The binder covers a surface of the heme-degrading monooxygenase HmoA from Propionivibrio that runs from a helical stretch through a loop into a strand. The binder is a 126-residue nanobody (VHH), numbered sequentially along its chain rather than by an antibody scheme. All structures and all changes in binding described here come from computation, not from measurement.

Target sequence: MFKVILKRTVPAGKEKELLALVTQLRIGASGQEGYISGETLHNSAKPEEYVVISIWDSEKSWLDWLASEARIAVQTQIDELLGTPTICESYVYPHMTHTV

Starting nanobody sequence: QVQLVESGGGLVQPGGSLRLSCAASGSIFGGLIRGWYRQAPGKQRELVAHIAGNGLTNYADSVKGRFTISRDNAKNTVYLQMNSLKPEDTAVYYCNEALQYPGPGGEISEGAYRSWGQGTQVTVSS

A model of the two together, with the target as the first chain:
């Protein structure tokens, strides 16, 4: 299982457009092999700070989506809309270490 | 597919300056992150600087204040102005294009790099 945290800063007044573009990403991702789920949240104290939690069965599945032209095209529109990049952080479950 | 070509490397004395260029051709997306990395012999490739499509920049601590990354979207070219060069800056410099912006520590999955250039040699020696 491969979890991706996508962080975006959304200026006031751009929330509806941002969420429409994130929905387009979600629809595209949901058609990809290995997609599990996605959630869109914002920080309760800093509502301009959005996160998407995107869950995939493997890093390969995520990377295939990441490199797709459809994703890149929508992400380019998001970058132009927000004026700041999307920060991406990837996580896996810590492998159970059998050492002492 | 995008092709990246570096130029502007060479031999320079300590304290000197060089300007590297990275020209892109092919399937170009103006919003992607462009970066400079370097690799000295026997060392791992390390981040030097990157610039997002919106102009946001980041630098390795070892080059802050000496190097400046910039971009010319009309020419699909990214530059690295290198001032006050030191022998420790000797390396092959590679440019790249990335599909995601790294987190605060600069970490990015190897698979998130879309393309790499062939590299240009920079040698700082008296």
């Amino acid at each position: 299982m491969f979890k991706v945290i996508l962080k975006r800063t959304v200026p006031a007044g751009k929330e509806k457009e941002l969420l429409a573009l994130v929905t387009q990403l979600r629809i595209g991702a949901s058609g990809q092999e290995g997609y599990i789920s996605g959630e869109t949240l914002h920080n309760s104290a800093k509502p301009e700070e959005y996160v998407v939690i995107s869950i995939w069965d493997s890093e390969k599945s995520w990377l295939d989506w990441l490199a797709s032209e459809a994703r890149i095209a929508v992400q380019t529109q998001i970058d132009e809309l927000l004026g700041t990049p999307t920060i991406c952080e990837s996580y896996v479950y810590p492998h159970m270490t059998h050492t002492v | 597919q995008v092709q990246l070509v570096e130029s502007g490397g060479g031999l320079v004395q300590p304290g000197g300056s060089l300007r590297l260029s990275c020209a892109a051709s092919g399937s170009i997306f103006g919003g992607l992150i462009r970066g400079w990395y370097r690799q000295a012999p026997g060392k791992q490739r390390e981040l030097v600087a990157h610039i997002a499509g919106n102009g946001l920049t980041n630098y390795a601590d070892s080059v802050k204040g000496r190097f400046t990354i910039s971009r010319d979207n009309a020419k699909n070219t990214v530059y690295l102005q290198m001032n006050s060069l030191k022998p420790e800056d000797t390396a092959v410099y590679y440019c790249n294009e990335a599909l995601q912006y790294p987190g605060p520590g600069g970490e990015i999955s190897e698979g998130a790099y879309r393309s790499w250039g062939q590299g240009t040699q920079v040698t700082v020696s008296s």

The starting nanobody, which cannot be placed reliably on the target, is the first running best. Every mutation is in one of the binder's complementarity-determining regions (CDRs).

## Design 1: position 101

The mutation p.Tyr101Val replaces an aromatic CDR3 residue, whose contacts are unknown, with a small branched one. Following p.Tyr101Val, predicted binding to the target is essentially unaltered. The placement stays uncertain, and the starting sequence is kept.

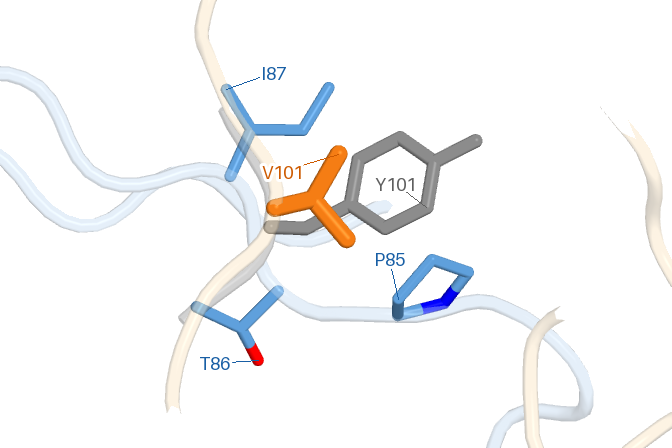
Close-up of p.Tyr101Val with the old side chain in gray, the new one in orange, and target Pro85, Thr86 and Ile87 in blue. In every panel, a dashed line is a polar contact in that particular model; some don't hold up in repeat predictions, and the text doesn't count them.

## Design 2: position 101

Here p.Tyr101Arg gives the same tyrosine's place to a long, positively charged side chain. In silico, this should lower affinity for the target. No dependable binding mode emerges to explain why.

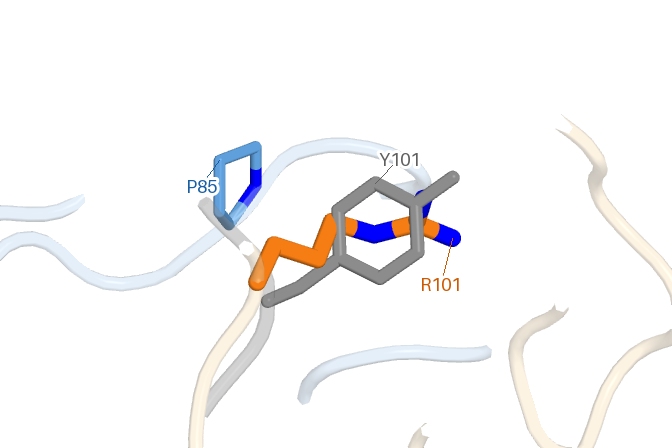
Close-up of p.Tyr101Arg and target Pro85, with the old binder laid onto the new pose.

## Design 3: position 100

The mutation p.Gln100Trp swaps a polar CDR3 residue, with no assignable partners, for a bulky aromatic one. Predicted affinity for the target is reduced. The complex remains unresolved, leaving the cause open.

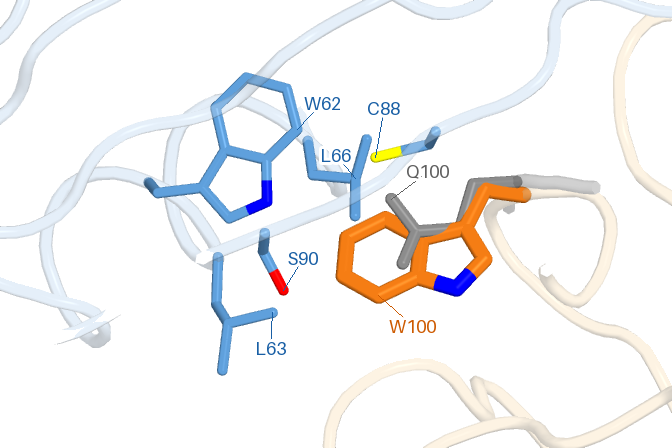
Close-up of p.Gln100Trp with target Trp62, Leu63, Leu66, Cys88 and Ser90.

## Design 4: position 99

In CDR3, p.Leu99Ile moves the side-chain branch closer to the backbone, at a residue whose contacts are undefined. The change leaves the binder's modelled hold looser than that of the running best. Although the pose is still uncertain, this suggests that hydrophobicity alone is not enough here.

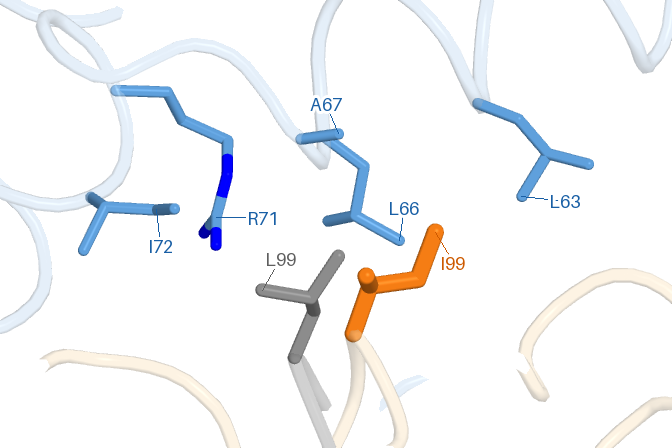
Close-up of p.Leu99Ile with target Leu63, Leu66, Ala67, Arg71 and Ile72.

## Design 5: position 32

The mutation p.Leu32Phe enlarges a hydrophobic CDR1 residue with no established partners. Following the change, computed binding is reduced. There are no trustworthy contacts from which to infer a reason.

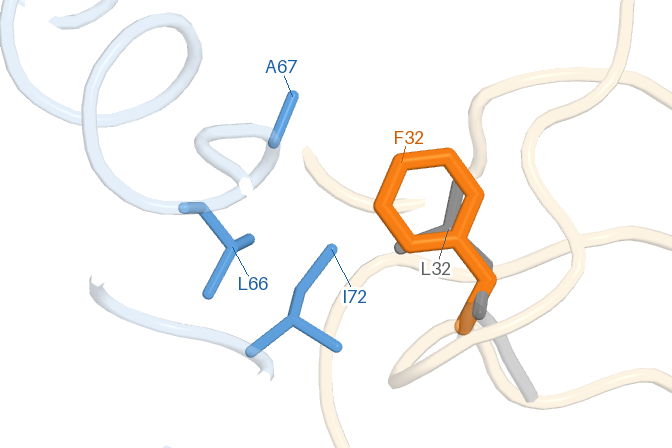
Close-up of p.Leu32Phe and target Leu66, Ala67 and Ile72, with the old binder laid onto the new pose.

## Design 6: position 99

With p.Leu99Gln, the CDR3 leucine, its contacts still undefined, becomes a polar amide. In silico, the mutation should lower affinity. The binder again finds no clear position, and leucine stays, having outperformed both an isomer and a polar replacement.

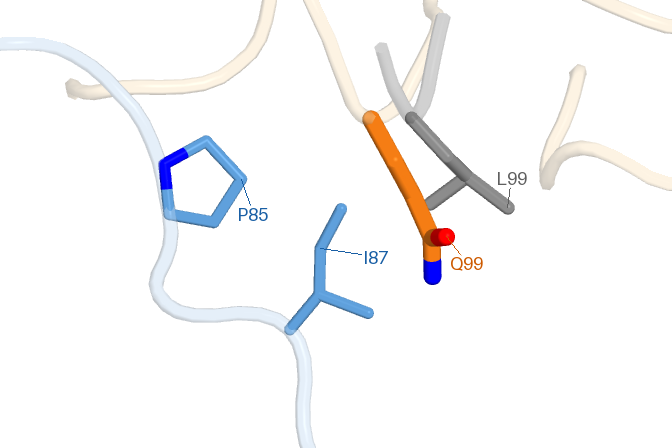
Close-up of p.Leu99Gln and target Pro85 and Ile87, with the old binder laid onto the new pose.

## Design 7: position 101

The mutation p.Tyr101Trp exchanges the unplaced CDR3 tyrosine for a larger ring system. Predicted affinity for the target improves. The binder now adopts a credible pose, with Trp101 resting against target Pro85 and Ile87. The broad indole probably covers this nonpolar patch in a way that tyrosine, valine and arginine cannot. This design becomes the running best.

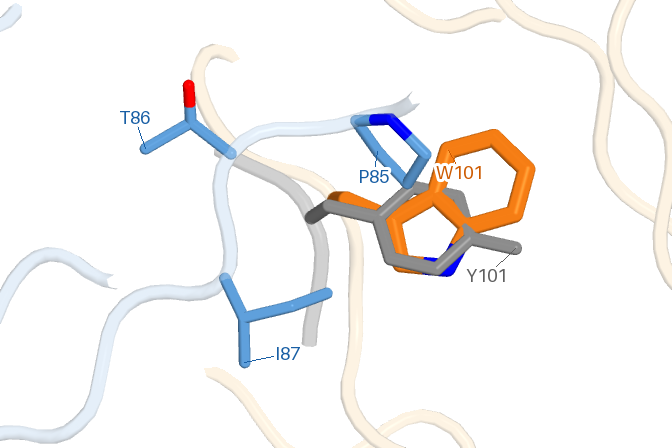
Close-up of p.Tyr101Trp with target Pro85, Thr86 and Ile87.

## Design 8: position 56

In CDR2, p.Leu56His replaces a leucine that lies against target Thr84 and Pro85. Relative to the running best, the modelled hold is looser. The pose becomes uncertain, perhaps because a polar imidazole suits the proline ring less well than an aliphatic side chain does.

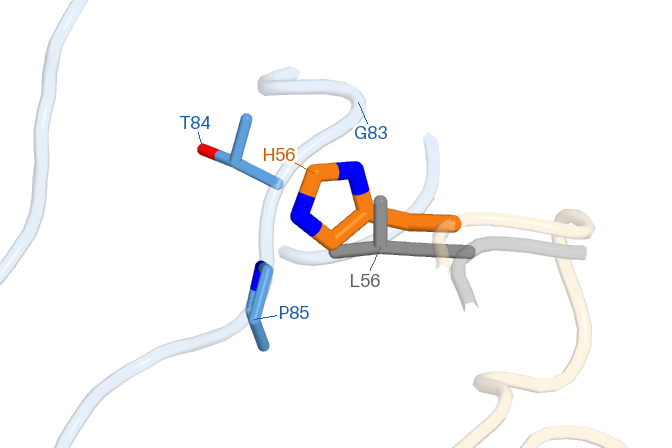
Close-up of p.Leu56His with target Gly83, Thr84 and Pro85.

## Design 9: position 111

The mutation p.Gly111Arg adds a large charged side chain to a CDR3 glycine that only grazes target Leu63. Following the change, predicted binding is reduced. The binder loses its defined placement; arginine may fit poorly beside the leucine, or the loop may need glycine's flexibility.

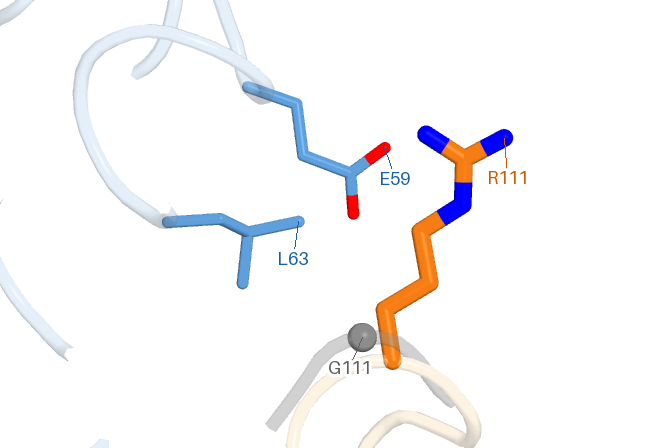
Close-up of p.Gly111Arg with target Glu59 and Leu63.

## Design 10: position 31

In CDR1, p.Gly31Phe puts a ring on a glycine that makes slight contact with target Thr76 and Asp79. In silico, this should lower affinity. No reliable pose remains, possibly because the ring crowds a polar stretch of helix.

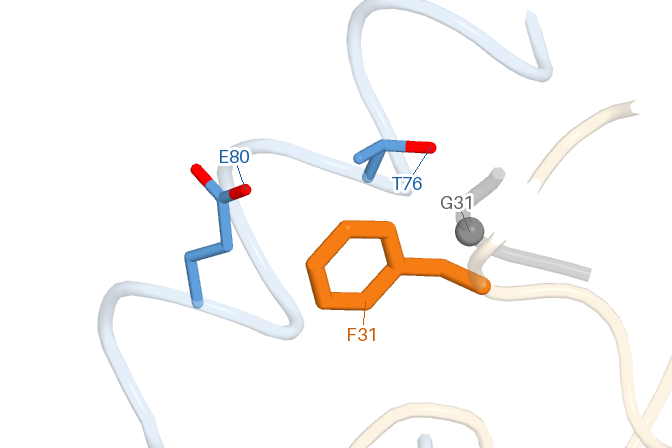
Close-up of p.Gly31Phe with target Thr76 and Glu80.

## Design 11: position 54

The mutation p.Asn54Gln lengthens a CDR2 amide that hydrogen-bonds to the backbone of target Gly83. Computed affinity for the target improves. Gln54 gives up that bond and instead lies against target Asp79, so the extra reach may let it settle more comfortably on the helix. The design, which also carries Trp101, becomes the running best.

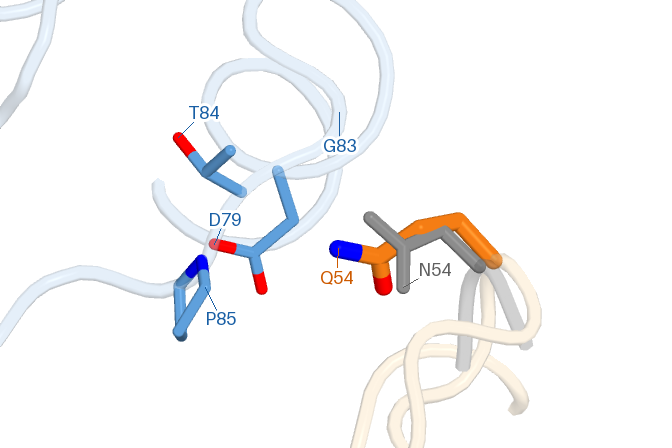
Close-up of p.Asn54Gln with target Asp79, Gly83, Thr84 and Pro85.

## Design 12: position 112

In CDR3, p.Ala112Pro alters an alanine that brushes target Leu63 and Leu66. The change leaves the predicted hold far looser than that of the running best. The pose is no longer dependable. Proline restricts the backbone and removes its amide hydrogen, either of which could distort the loop.

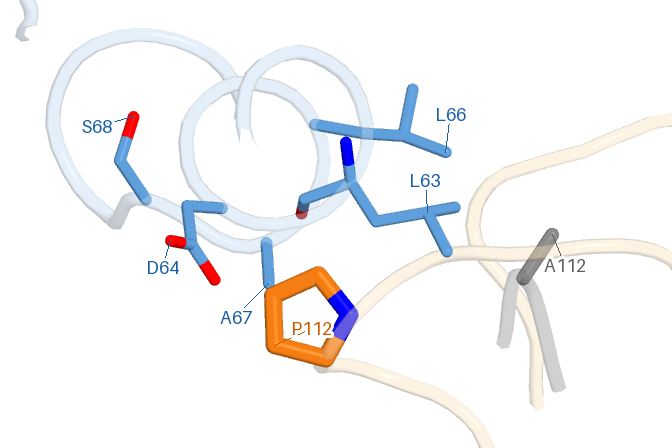
Close-up of p.Ala112Pro and target Leu63, Asp64, Leu66, Ala67 and Ser68, with the variant laid onto the earlier design's pose.

## Design 13: position 56

The mutation p.Leu56Pro makes a compact ring of the CDR2 leucine that contacts target Thr84 and Pro85. Following it, modelled binding is about the same. Pro56 still meets Pro85, although the Thr84 contact disappears, as does a hydrogen bond from the backbone of binder Leu99 to target Arg71. Given the histidine result, nonpolar contact with Pro85 seems to be what matters here. The running best keeps its leucine.

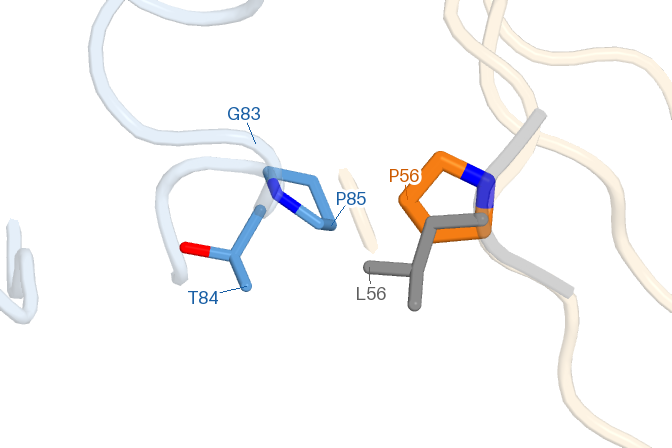
Close-up of p.Leu56Pro with target Gly83, Thr84 and Pro85.

## Design 14: position 112

With p.Ala112Trp, the CDR3 alanine at the edge of target Leu63 and Leu66 gains a large hydrophobic side chain. In silico, this should lower affinity. The placement turns uncertain, and together with the proline result this suggests a site that accepts neither bulk nor a constrained backbone.

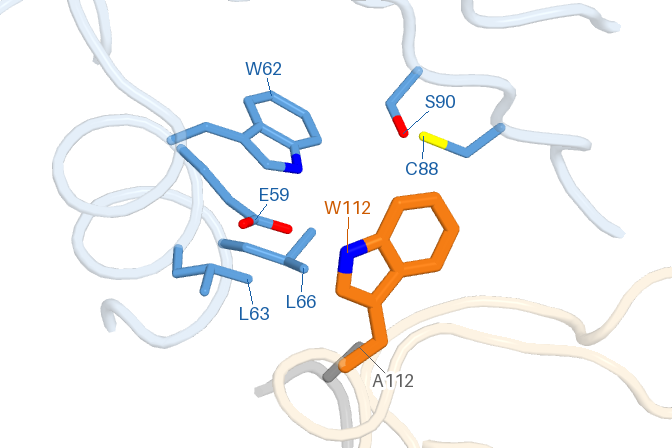
Close-up of p.Ala112Trp with target Glu59, Trp62, Leu63, Leu66, Cys88 and Ser90.

## Design 15: position 52

The mutation p.Ala52Phe places a ring on a CDR2 alanine that has no consistent contact with the target. Predicted affinity is greatly improved. Phe52 spreads over target Asp79, Gly83, Thr84 and Pro85, probably filling space that alanine leaves empty where the helix gives way to the loop.

The pose also shifts. Binder Phe29 gains contact with target Ala73, binder Leu32 moves from target Ile72 to Asp79, and binder Arg114 forms a salt bridge with target Glu69. The Gln54 contact with Asp79 and the bond from the Leu99 backbone to Arg71 are lost. The gain may therefore reflect this reseating as well as the ring itself. This design becomes the running best.

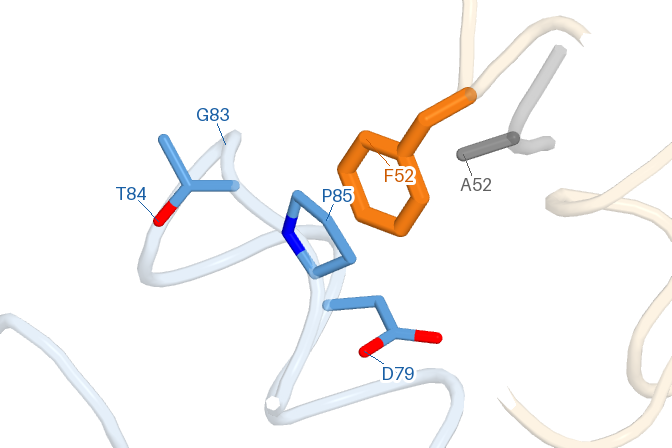
Close-up of p.Ala52Phe with target Asp79, Gly83, Thr84 and Pro85.

## Design 16: position 114

In CDR3, p.Arg114Val replaces the arginine that pairs with target Glu69 and leans on Ile72. Against the running best, the modelled hold is far looser. Val114 makes no lasting contact, and binder Phe29 parts from target Ala73. Valine has neither the charge nor the reach of arginine, and both probably contribute.

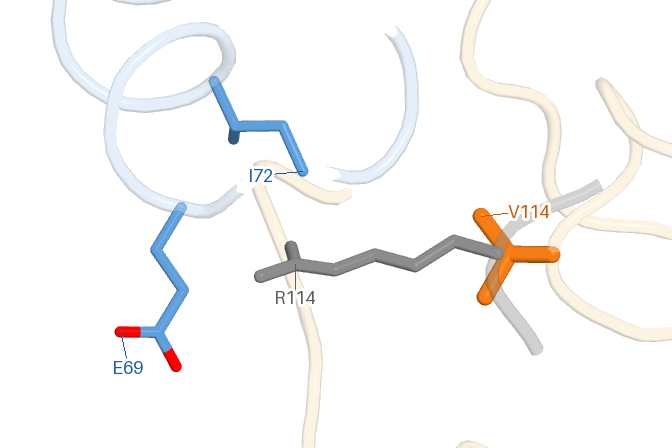
Close-up of p.Arg114Val with target Glu69 and Ile72.

## Design 17: position 99

The mutation p.Leu99Val shortens the CDR3 leucine, which now nestles against target Leu66, Ala67 and Ile72. Following the change, predicted binding is greatly reduced. The binder can no longer be placed with confidence. With isoleucine and glutamine also unfavorable in the starting background, this site appears to need leucine's particular combination of reach, shape and hydrophobicity.

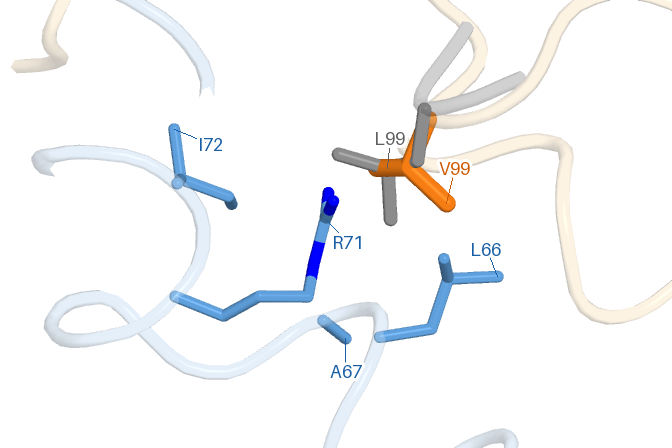
Close-up of p.Leu99Val with target Leu66, Ala67, Arg71 and Ile72.

## The best design and what the target favors

Design 15 is the best overall, carrying p.Ala52Phe, p.Asn54Gln and p.Tyr101Trp. Its interface is modelled with confidence, and its predicted binding is far better than that of the starting nanobody.

Final nanobody sequence: QVQLVESGGGLVQPGGSLRLSCAASGSIFGGLIRGWYRQAPGKQRELVAHIFGQGLTNYADSVKGRFTISRDNAKNTVYLQMNSLKPEDTAVYYCNEALQWPGPGGEISEGAYRSWGQGTQVTVSS

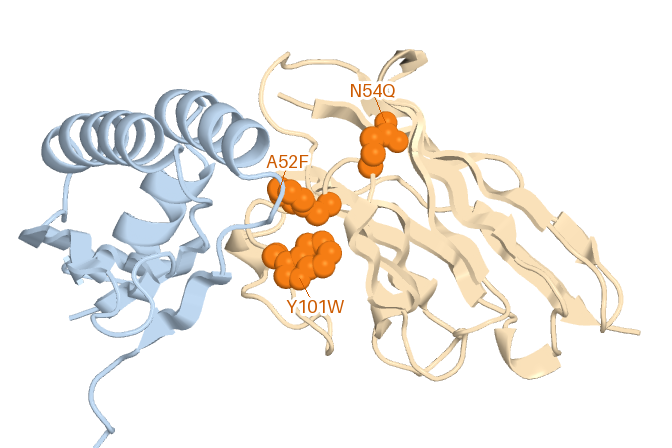
The whole final complex, with the target in pale blue, the binder in pale orange and the side chains that differ from the start as orange spheres.

The predictions favor nonpolar cover around target Pro85, supplied by aromatic rings at binder positions 52 and 101 and by leucine, or about equally proline, at 56. On the helical surface, they favor leucine at binder position 99, against target Leu66, Ala67 and Ile72, and a long, positively charged side chain at 114 to reach target Glu69. Glutamine is preferred to asparagine at 54, although that comparison precedes the shift in pose.

Other contacts complete the modelled interface. In the binder's CDR1, Ser27 hydrogen-bonds to target Glu69 and the Gly30 backbone to Thr76, while Phe29 lies against Ile72 and Ala73, and Leu32 against Asp79. In CDR3, Gln100 contacts target Leu66 and Cys88, and Ser109 hydrogen-bonds to Glu59.

Added bulk is rewarded only at certain sites. The predictions argue against large side chains at binder positions 31, 111 and 112, proline at 112, histidine at 56, and valine at 99 or 114. They also disfavor phenylalanine at 32, isoleucine or glutamine at 99, tryptophan at 100 and arginine at 101, though these comparisons come from a binder with no settled pose.